Scientist: The surface our binder covers spans helices, strands and loops of an HxlR family transcriptional regulator from Paenibacillus.

The target reads: MSLPKKTFLCEKELTISVISGKWKPMILWYLGQQETRRFCELKKMLLPVTQKILTNQLRELEEDLLIHREVYPVYPAKVEYSLTEHGKSIIPILEMMKKWGDNYKQSVVGYEVEIKDPNWEQIAEQS

The starting 90-residue minibinder reads: SIVDALIKLIEAYAKLLEEAKKNGGKGIEDVGDAALNMIFEMLVKNEKEFKKQSKSELDKIKKAMEPAAKIKGEEKFKEAYDYVDELANN

Here is the predicted structure of the unmutated complex.
Amino acid sequence: MSLPKKTFLCEKELTISVISGKWKPMILWYLGQQETRRFCELKKMLLPVTQKILTNQLRELEEDLLIHREVYPVYPAKVEYSLTEHGKSIIPILEMMKKWGDNYKQSVVGYEVEIKDPNWEQIAEQS
Amino acid sequence: SIVDALIKLIEAYAKLLEEAKKNGGKGIEDVGDAALNMIFEMLVKNEKEFKKQSKSELDKIKKAMEPAAKIKGEEKFKEAYDYVDELANN
Repeated sequence: MSLPKKTFLCEKELTISVISGKWKPMILWYLGQQETRRFCELKKMLLPVTQKILTNQLRELEEDLLIHREVYPVYPAKVEYSLTEHGKSIIPILEMMKKWGDNYKQSVVGYEVEIKDPNWEQIAEQS
Repeated sequence: SIVDALIKLIEAYAKLLEEAKKNGGKGIEDVGDAALNMIFEMLVKNEKEFKKQSKSELDKIKKAMEPAAKIKGEEKFKEAYDYVDELANN
């Protein structure tokens, strides 16, 4: 019996399938800036994300082997998230996406681009 | 059933919250956060199975959350109540 097959038009489509959406790139970026983070830290940084959405996004990232979820045997249970090696390897791609977006916004006509949370790291460090 | 399993988990956390309340409130924040995290992990992971349940079965989950919500904060459980309502409507 063969394993289930997933078919993509190209490798870029595969990459998009594992990191795309409003939340997954931001989660990966934030986890790349600190060794580990707890759920509440991520939720606070990603507001207005709901707990349902964040729970599902983290589950999908874990299933795709991009993040690691560690449960510590303490009371109450301590759960931390971190990047896997695959997750870490995506950070340079996200850096290029950020750089492209920064340059692109300078060329936009017909509407204004507003970046509302330019200091994600500073917000997280203050929590 | 999966509903019964979730209810038992919720009740265990509610008991921990009651104990934290009796001990001057220390740990309510952390225990309450752990409870909500586990509730959402079960609901999200098993969404298909929960959607198969009747509204009356799903309402038992909401009822089970009430003691924990009264200690942790009713507003903190709003998302959980809303999610269970969404499951009942599908």

How do they meet?

Colleague: Binder helix 2 lies across the target's Phe39, Gln51 and Thr55, helix 4 offers glutamates to its Lys43 and Lys52, and helix 1 reaches its Tyr75. All structures and outcomes here are computed, with no experiment behind them. Each step is compared with the baseline, the best design so far.

Scientist: What does D30E+L36T+N37L+E79L do?

Colleague: It ranks worse, and the binder cannot be placed reliably. Binder Asn37 and Glu79 both hydrogen-bond to target Gln51, and Glu79 also pairs with target Lys43. Leucines can do neither, which may contribute.

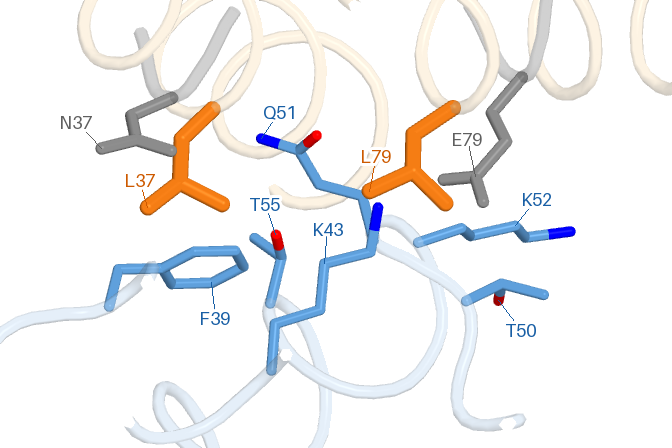
E79L and N37L overlaid on the baseline pose, with old side chains gray, new ones orange, and target residues including Phe39, Lys43 and Gln51 blue. Throughout, dashed lines are the polar contacts of just the one model drawn; only those that persist from model to model count as bonds in the text.

Scientist: And L16Y+L36E+F40Y+E79D?

Colleague: That ranks lower too, with no dependable placement. Aspartate keeps binder Glu79's charge but may fall short of target Lys43, while tyrosine enlarges binder Leu16 beside target Tyr75. No single swap can be blamed.

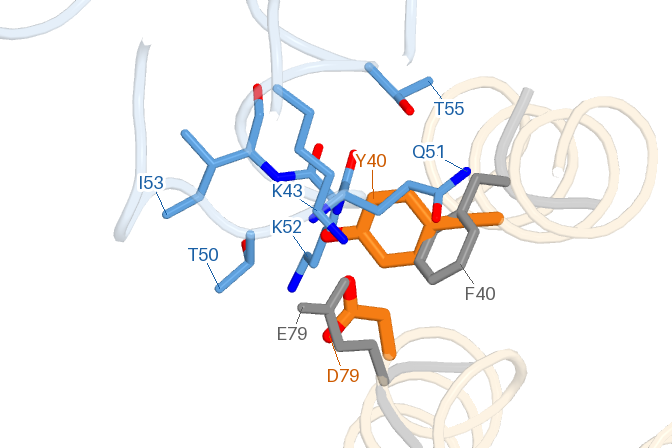
E79D and F40Y overlaid near target Lys43, Gln51 and Thr55.

Scientist: What about N37D+K45T+K76D?

Colleague: It ranks far better and becomes the baseline. Binder Asp37 gives up asparagine's bond to target Gln51, hydrogen-bonds to target Tyr81, and takes over the salt bridge to target Arg69 from binder Glu41. Binder Asp76 gains a backbone hydrogen bond with Gln51, binder Asp33 engages target Phe39's backbone, and position 45 still only grazes target Arg59. The new charge pairing plausibly helps, though the swaps share the credit.

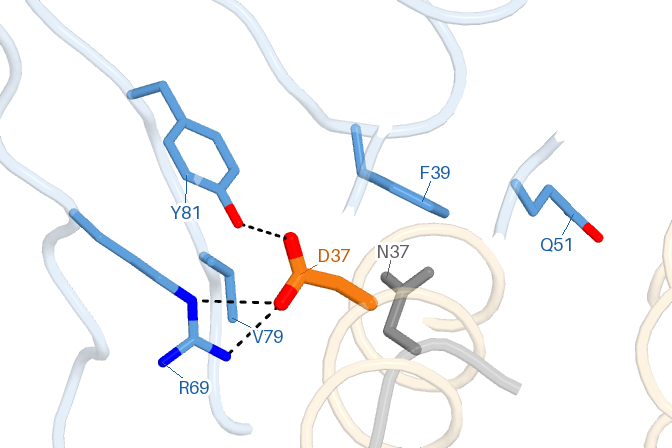
N37D among target Phe39, Arg69 and Tyr81.

Scientist: How does D33F+V44D+Y83W fare?

Colleague: It is predicted to be severely damaging, leaving the binding mode uncertain. Phenylalanine cannot reproduce binder Asp33's hydrogen bonds to the backbone of target Phe39 and Cys40, and V44D puts a charge where valine rests against target Thr55. Either could matter.

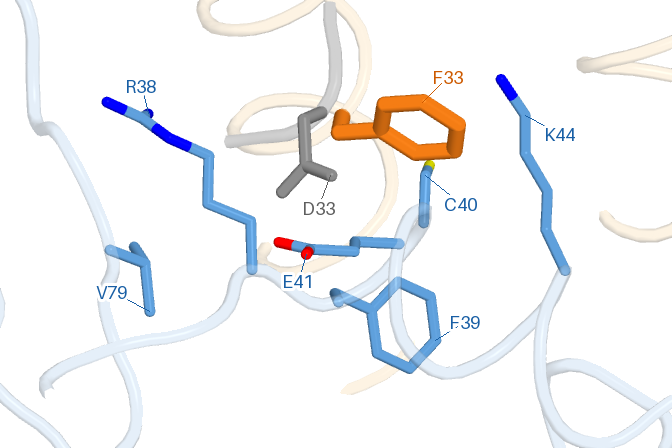
D33F overlaid near target Arg38, Phe39 and Cys40.

Scientist: And E41M+V44L+A80M+Y83F?

Colleague: That comes out far behind in the prediction. Methionine cannot keep binder Glu41's salt bridge to target Arg59, and larger residues at binder positions 44 and 80 might crowd target Thr55 and Gln51. Without a trustworthy structure, the cause stays open.

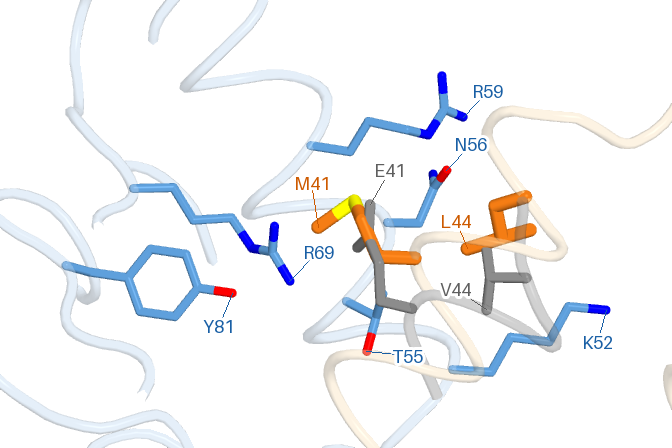
E41M and V44L near target Thr55, Arg59 and Arg69.

Scientist: What happens with Y13V+D33W+E79L?

Colleague: It ranks far lower, with no settled arrangement. The binder loses Asp33 and Glu79, both of which hydrogen-bond to target backbone. Hydrophobic replacements probably leave those polar groups unsatisfied.

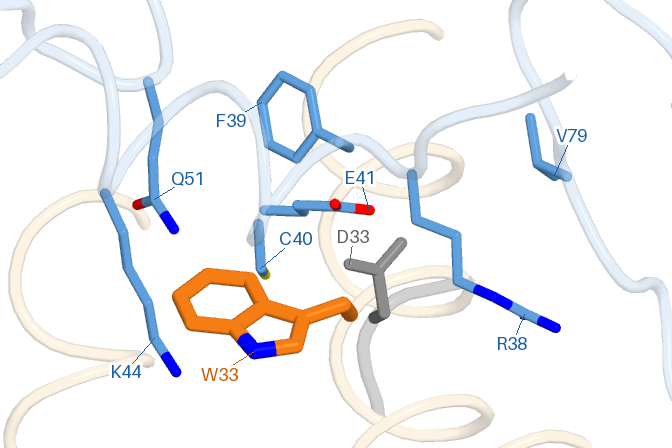
D33W overlaid near target Arg38, Phe39 and Cys40.

Scientist: What about E41Q alone?

Colleague: This swap is predicted to be beneficial and is kept. Binder Gln41 still lies against target Arg59 and Arg69, without the salt bridge to Arg59. That bridge therefore seems dispensable, though the contacts don't explain the gain.

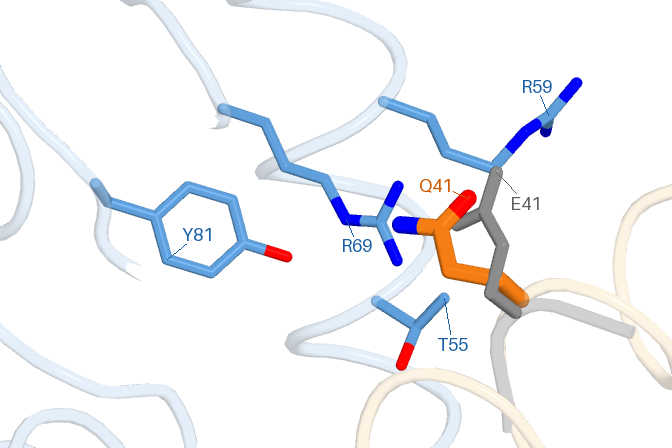
E41Q beside target Arg59 and Arg69.

Scientist: And D37W?

Colleague: It ranks far worse. Tryptophan retains contact with target Phe39 and Val79 and a hydrogen bond to target Tyr81, but forfeits the salt bridge to target Arg69. Binder Asp30 and Asp33 also lose interactions with target Arg38 and Phe39, suggesting that the bulk disturbs neighbours along the helix.

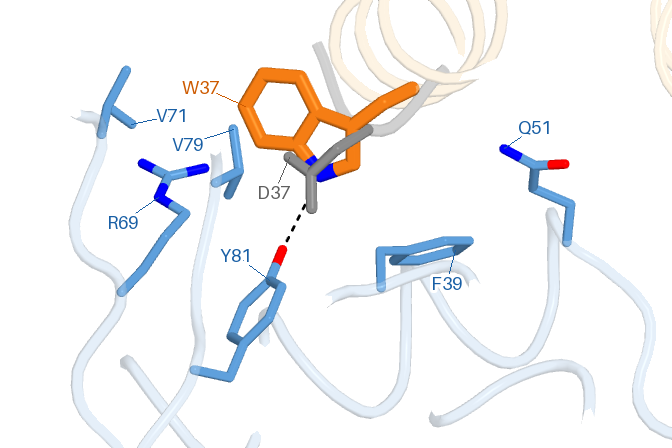
D37W among target Phe39, Arg69, Val79 and Tyr81.

Scientist: Where does T45L+D76V+E79A+E86D land?

Colleague: Far behind in the prediction, with its placement unresolved. Alanine removes binder Glu79's links to target Lys43 and Gln51, and shortening binder Glu86 may strain its pairing with target Lys52. Helix 4 may lose several attachments together.

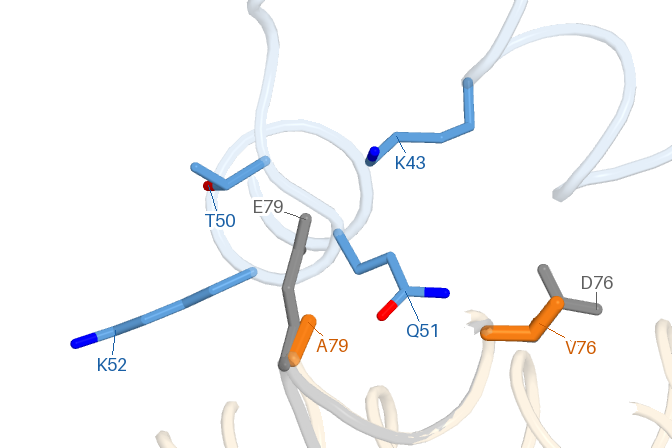
E79A and D76V overlaid near target Lys43, Thr50 and Gln51.

Scientist: What does F40N do?

Colleague: It is predicted to be neutral, so the baseline stays. Binder Phe40 touches the target's Phe39, Gln51, Lys52 and Thr55. Asparagine keeps only Gln51 and Thr55 but hydrogen-bonds to the former, perhaps offsetting the lost surface.

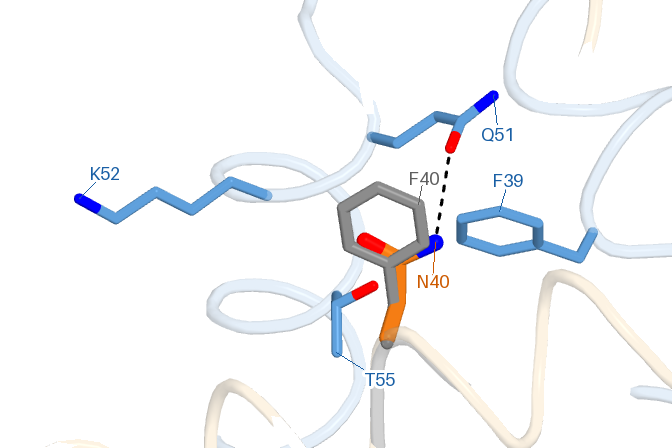
F40N beside target Gln51 and Thr55.

Scientist: And G27D+D33S+M38I+F40N?

Colleague: This step ranks higher, and all four swaps carry forward. Where glycine makes no lasting contact, binder Asp27 hydrogen-bonds to target Tyr75 and touches the adjacent Pro76. Binder Ser33 preserves the backbone bonds to target Phe39 and Cys40, and binder Ile38 settles against target Val79, which methionine only skims. Since F40N alone is neutral, the gain probably involves the other swaps.

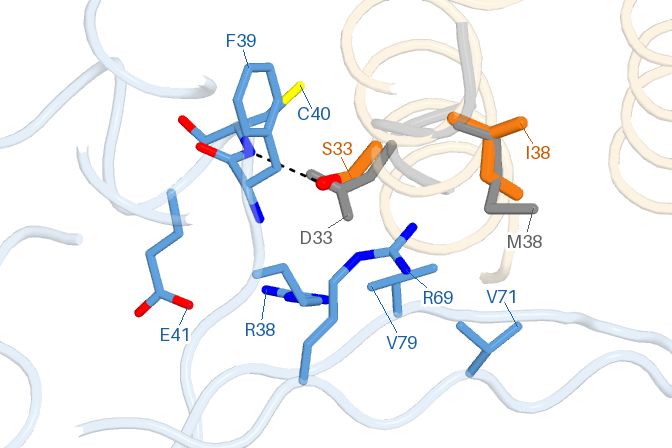
D33S and M38I near target Phe39, Cys40 and Val79.

Scientist: How about L36F?

Colleague: It is predicted to be strongly deleterious. Both side chains contact target Phe39 and Cys40, so the contacts offer no explanation. The rigid ring may simply fit less well.

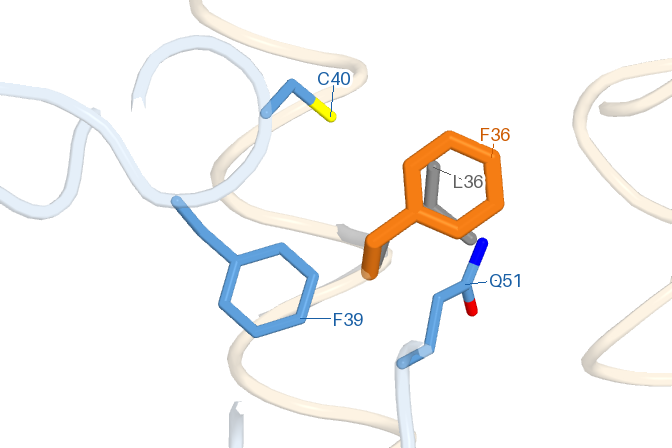
L36F beside target Phe39, Cys40 and Gln51.

Scientist: And L16Q+E19R+E79F?

Colleague: That ranks far lower. Binder Gln16 gains hydrogen bonds to the backbone of target Pro73 and Ala77, and position 19 stays against target Tyr75. But binder Phe79 touches target Lys52 in place of glutamate's links to Lys43 and Gln51, and binder Ser33 and Leu36 lose interactions with target Phe39. These losses seem to outweigh the additions.

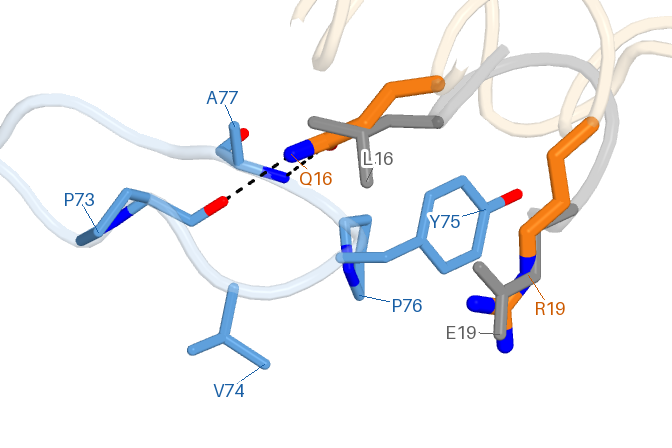
L16Q and E19R near target Pro73, Tyr75 and Ala77.

Scientist: What comes of L36N+D37I+Q41Y?

Colleague: It ranks far worse, and no credible complex emerges. Binder position 36 turns polar beside target Phe39, while position 37 turns nonpolar beside target Arg69, both likely mismatches. Tyrosine may also disrupt binder Gln41's hydrogen bond to target Arg59.

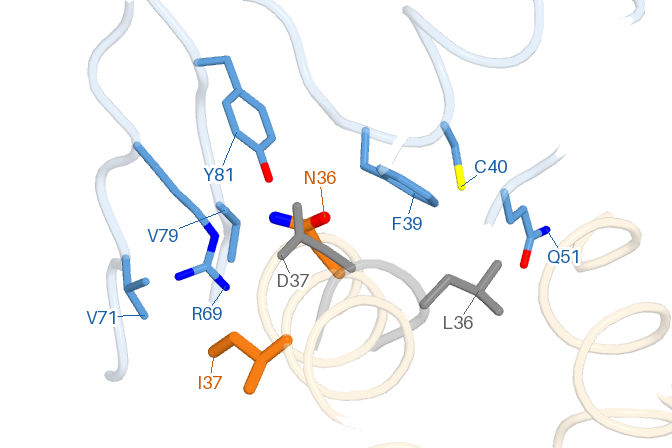
D37I and L36N overlaid near target Phe39, Cys40 and Arg69.

Scientist: And N23K?

Colleague: It is predicted to be tolerated, ranking about level, and isn't kept. Lysine trades binder Asn23's hydrogen bond to target Tyr75 for simple contact, so that bond appears optional.

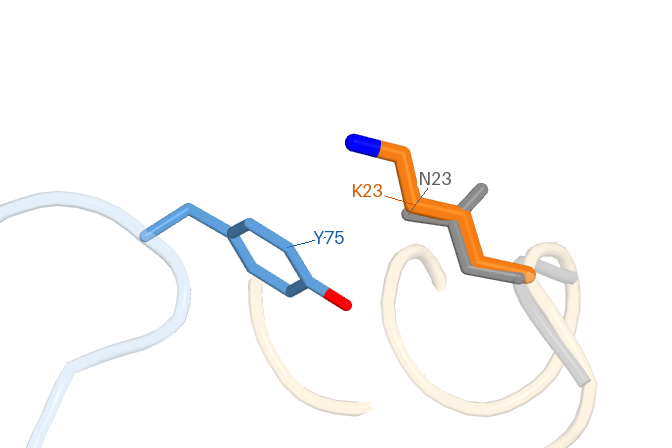
N23K beside target Tyr75.

Scientist: What about A20F+D27I+N40T?

Colleague: It comes out behind in the prediction. Binder Phe20 gains contact with target Tyr75, but binder positions 23 and 27 stop hydrogen-bonding to it, and binder Thr40 lacks asparagine's bond to target Gln51. Extra hydrophobic contact apparently doesn't compensate.

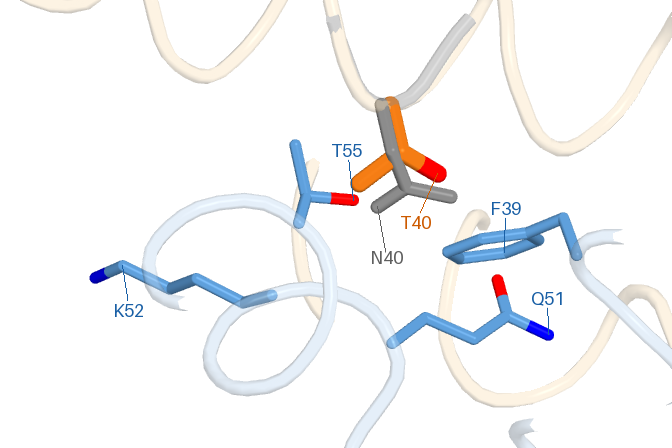
N40T beside target Gln51 and Thr55.

Scientist: Which design ranks highest overall?

Colleague: The one carrying G27D+D33S+N37D+M38I+F40N+E41Q+K45T+K76D. It ranks far better than the start, with a confidently predicted interface.

Its sequence is: SIVDALIKLIEAYAKLLEEAKKNGGKDIEDVGSAALDIINQMLVTNEKEFKKQSKSELDKIKKAMEPAAKIKGEEDFKEAYDYVDELANN

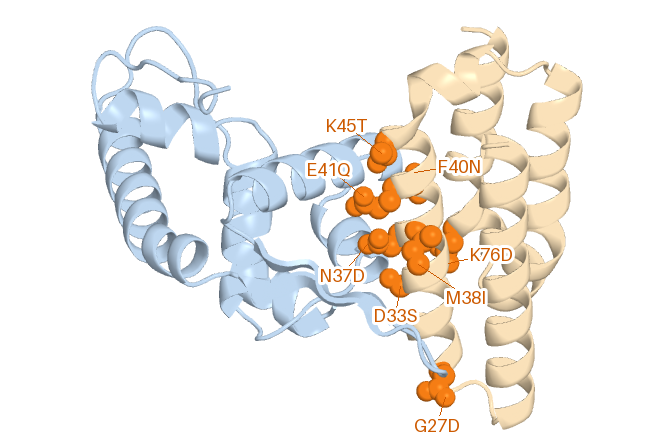
The final complex, with the target pale blue, the binder pale orange and changed side chains as orange spheres.

Scientist: So what does this target want from a binder?

Colleague: On binder helix 2, the predictions favor Asp37 facing target Arg69 and Tyr81, a small hydrogen-bonding residue at 33 for the backbone of target Phe39 and Cys40, and leucine at 36. Glutamine outranks glutamate at 41, while 40 accepts phenylalanine or asparagine. Binder Asp27 and Ile38 appear to suit target Tyr75 and Val79, respectively.

On helix 4, they favor keeping Glu79 and Glu86 opposite target Lys43 and Lys52, although the evidence there, as for 27 and 38, comes from combined swaps. They disfavor phenylalanine at binder position 36 and tryptophan at 37 and, less certainly, aromatics at 33 or nonpolar residues at 79.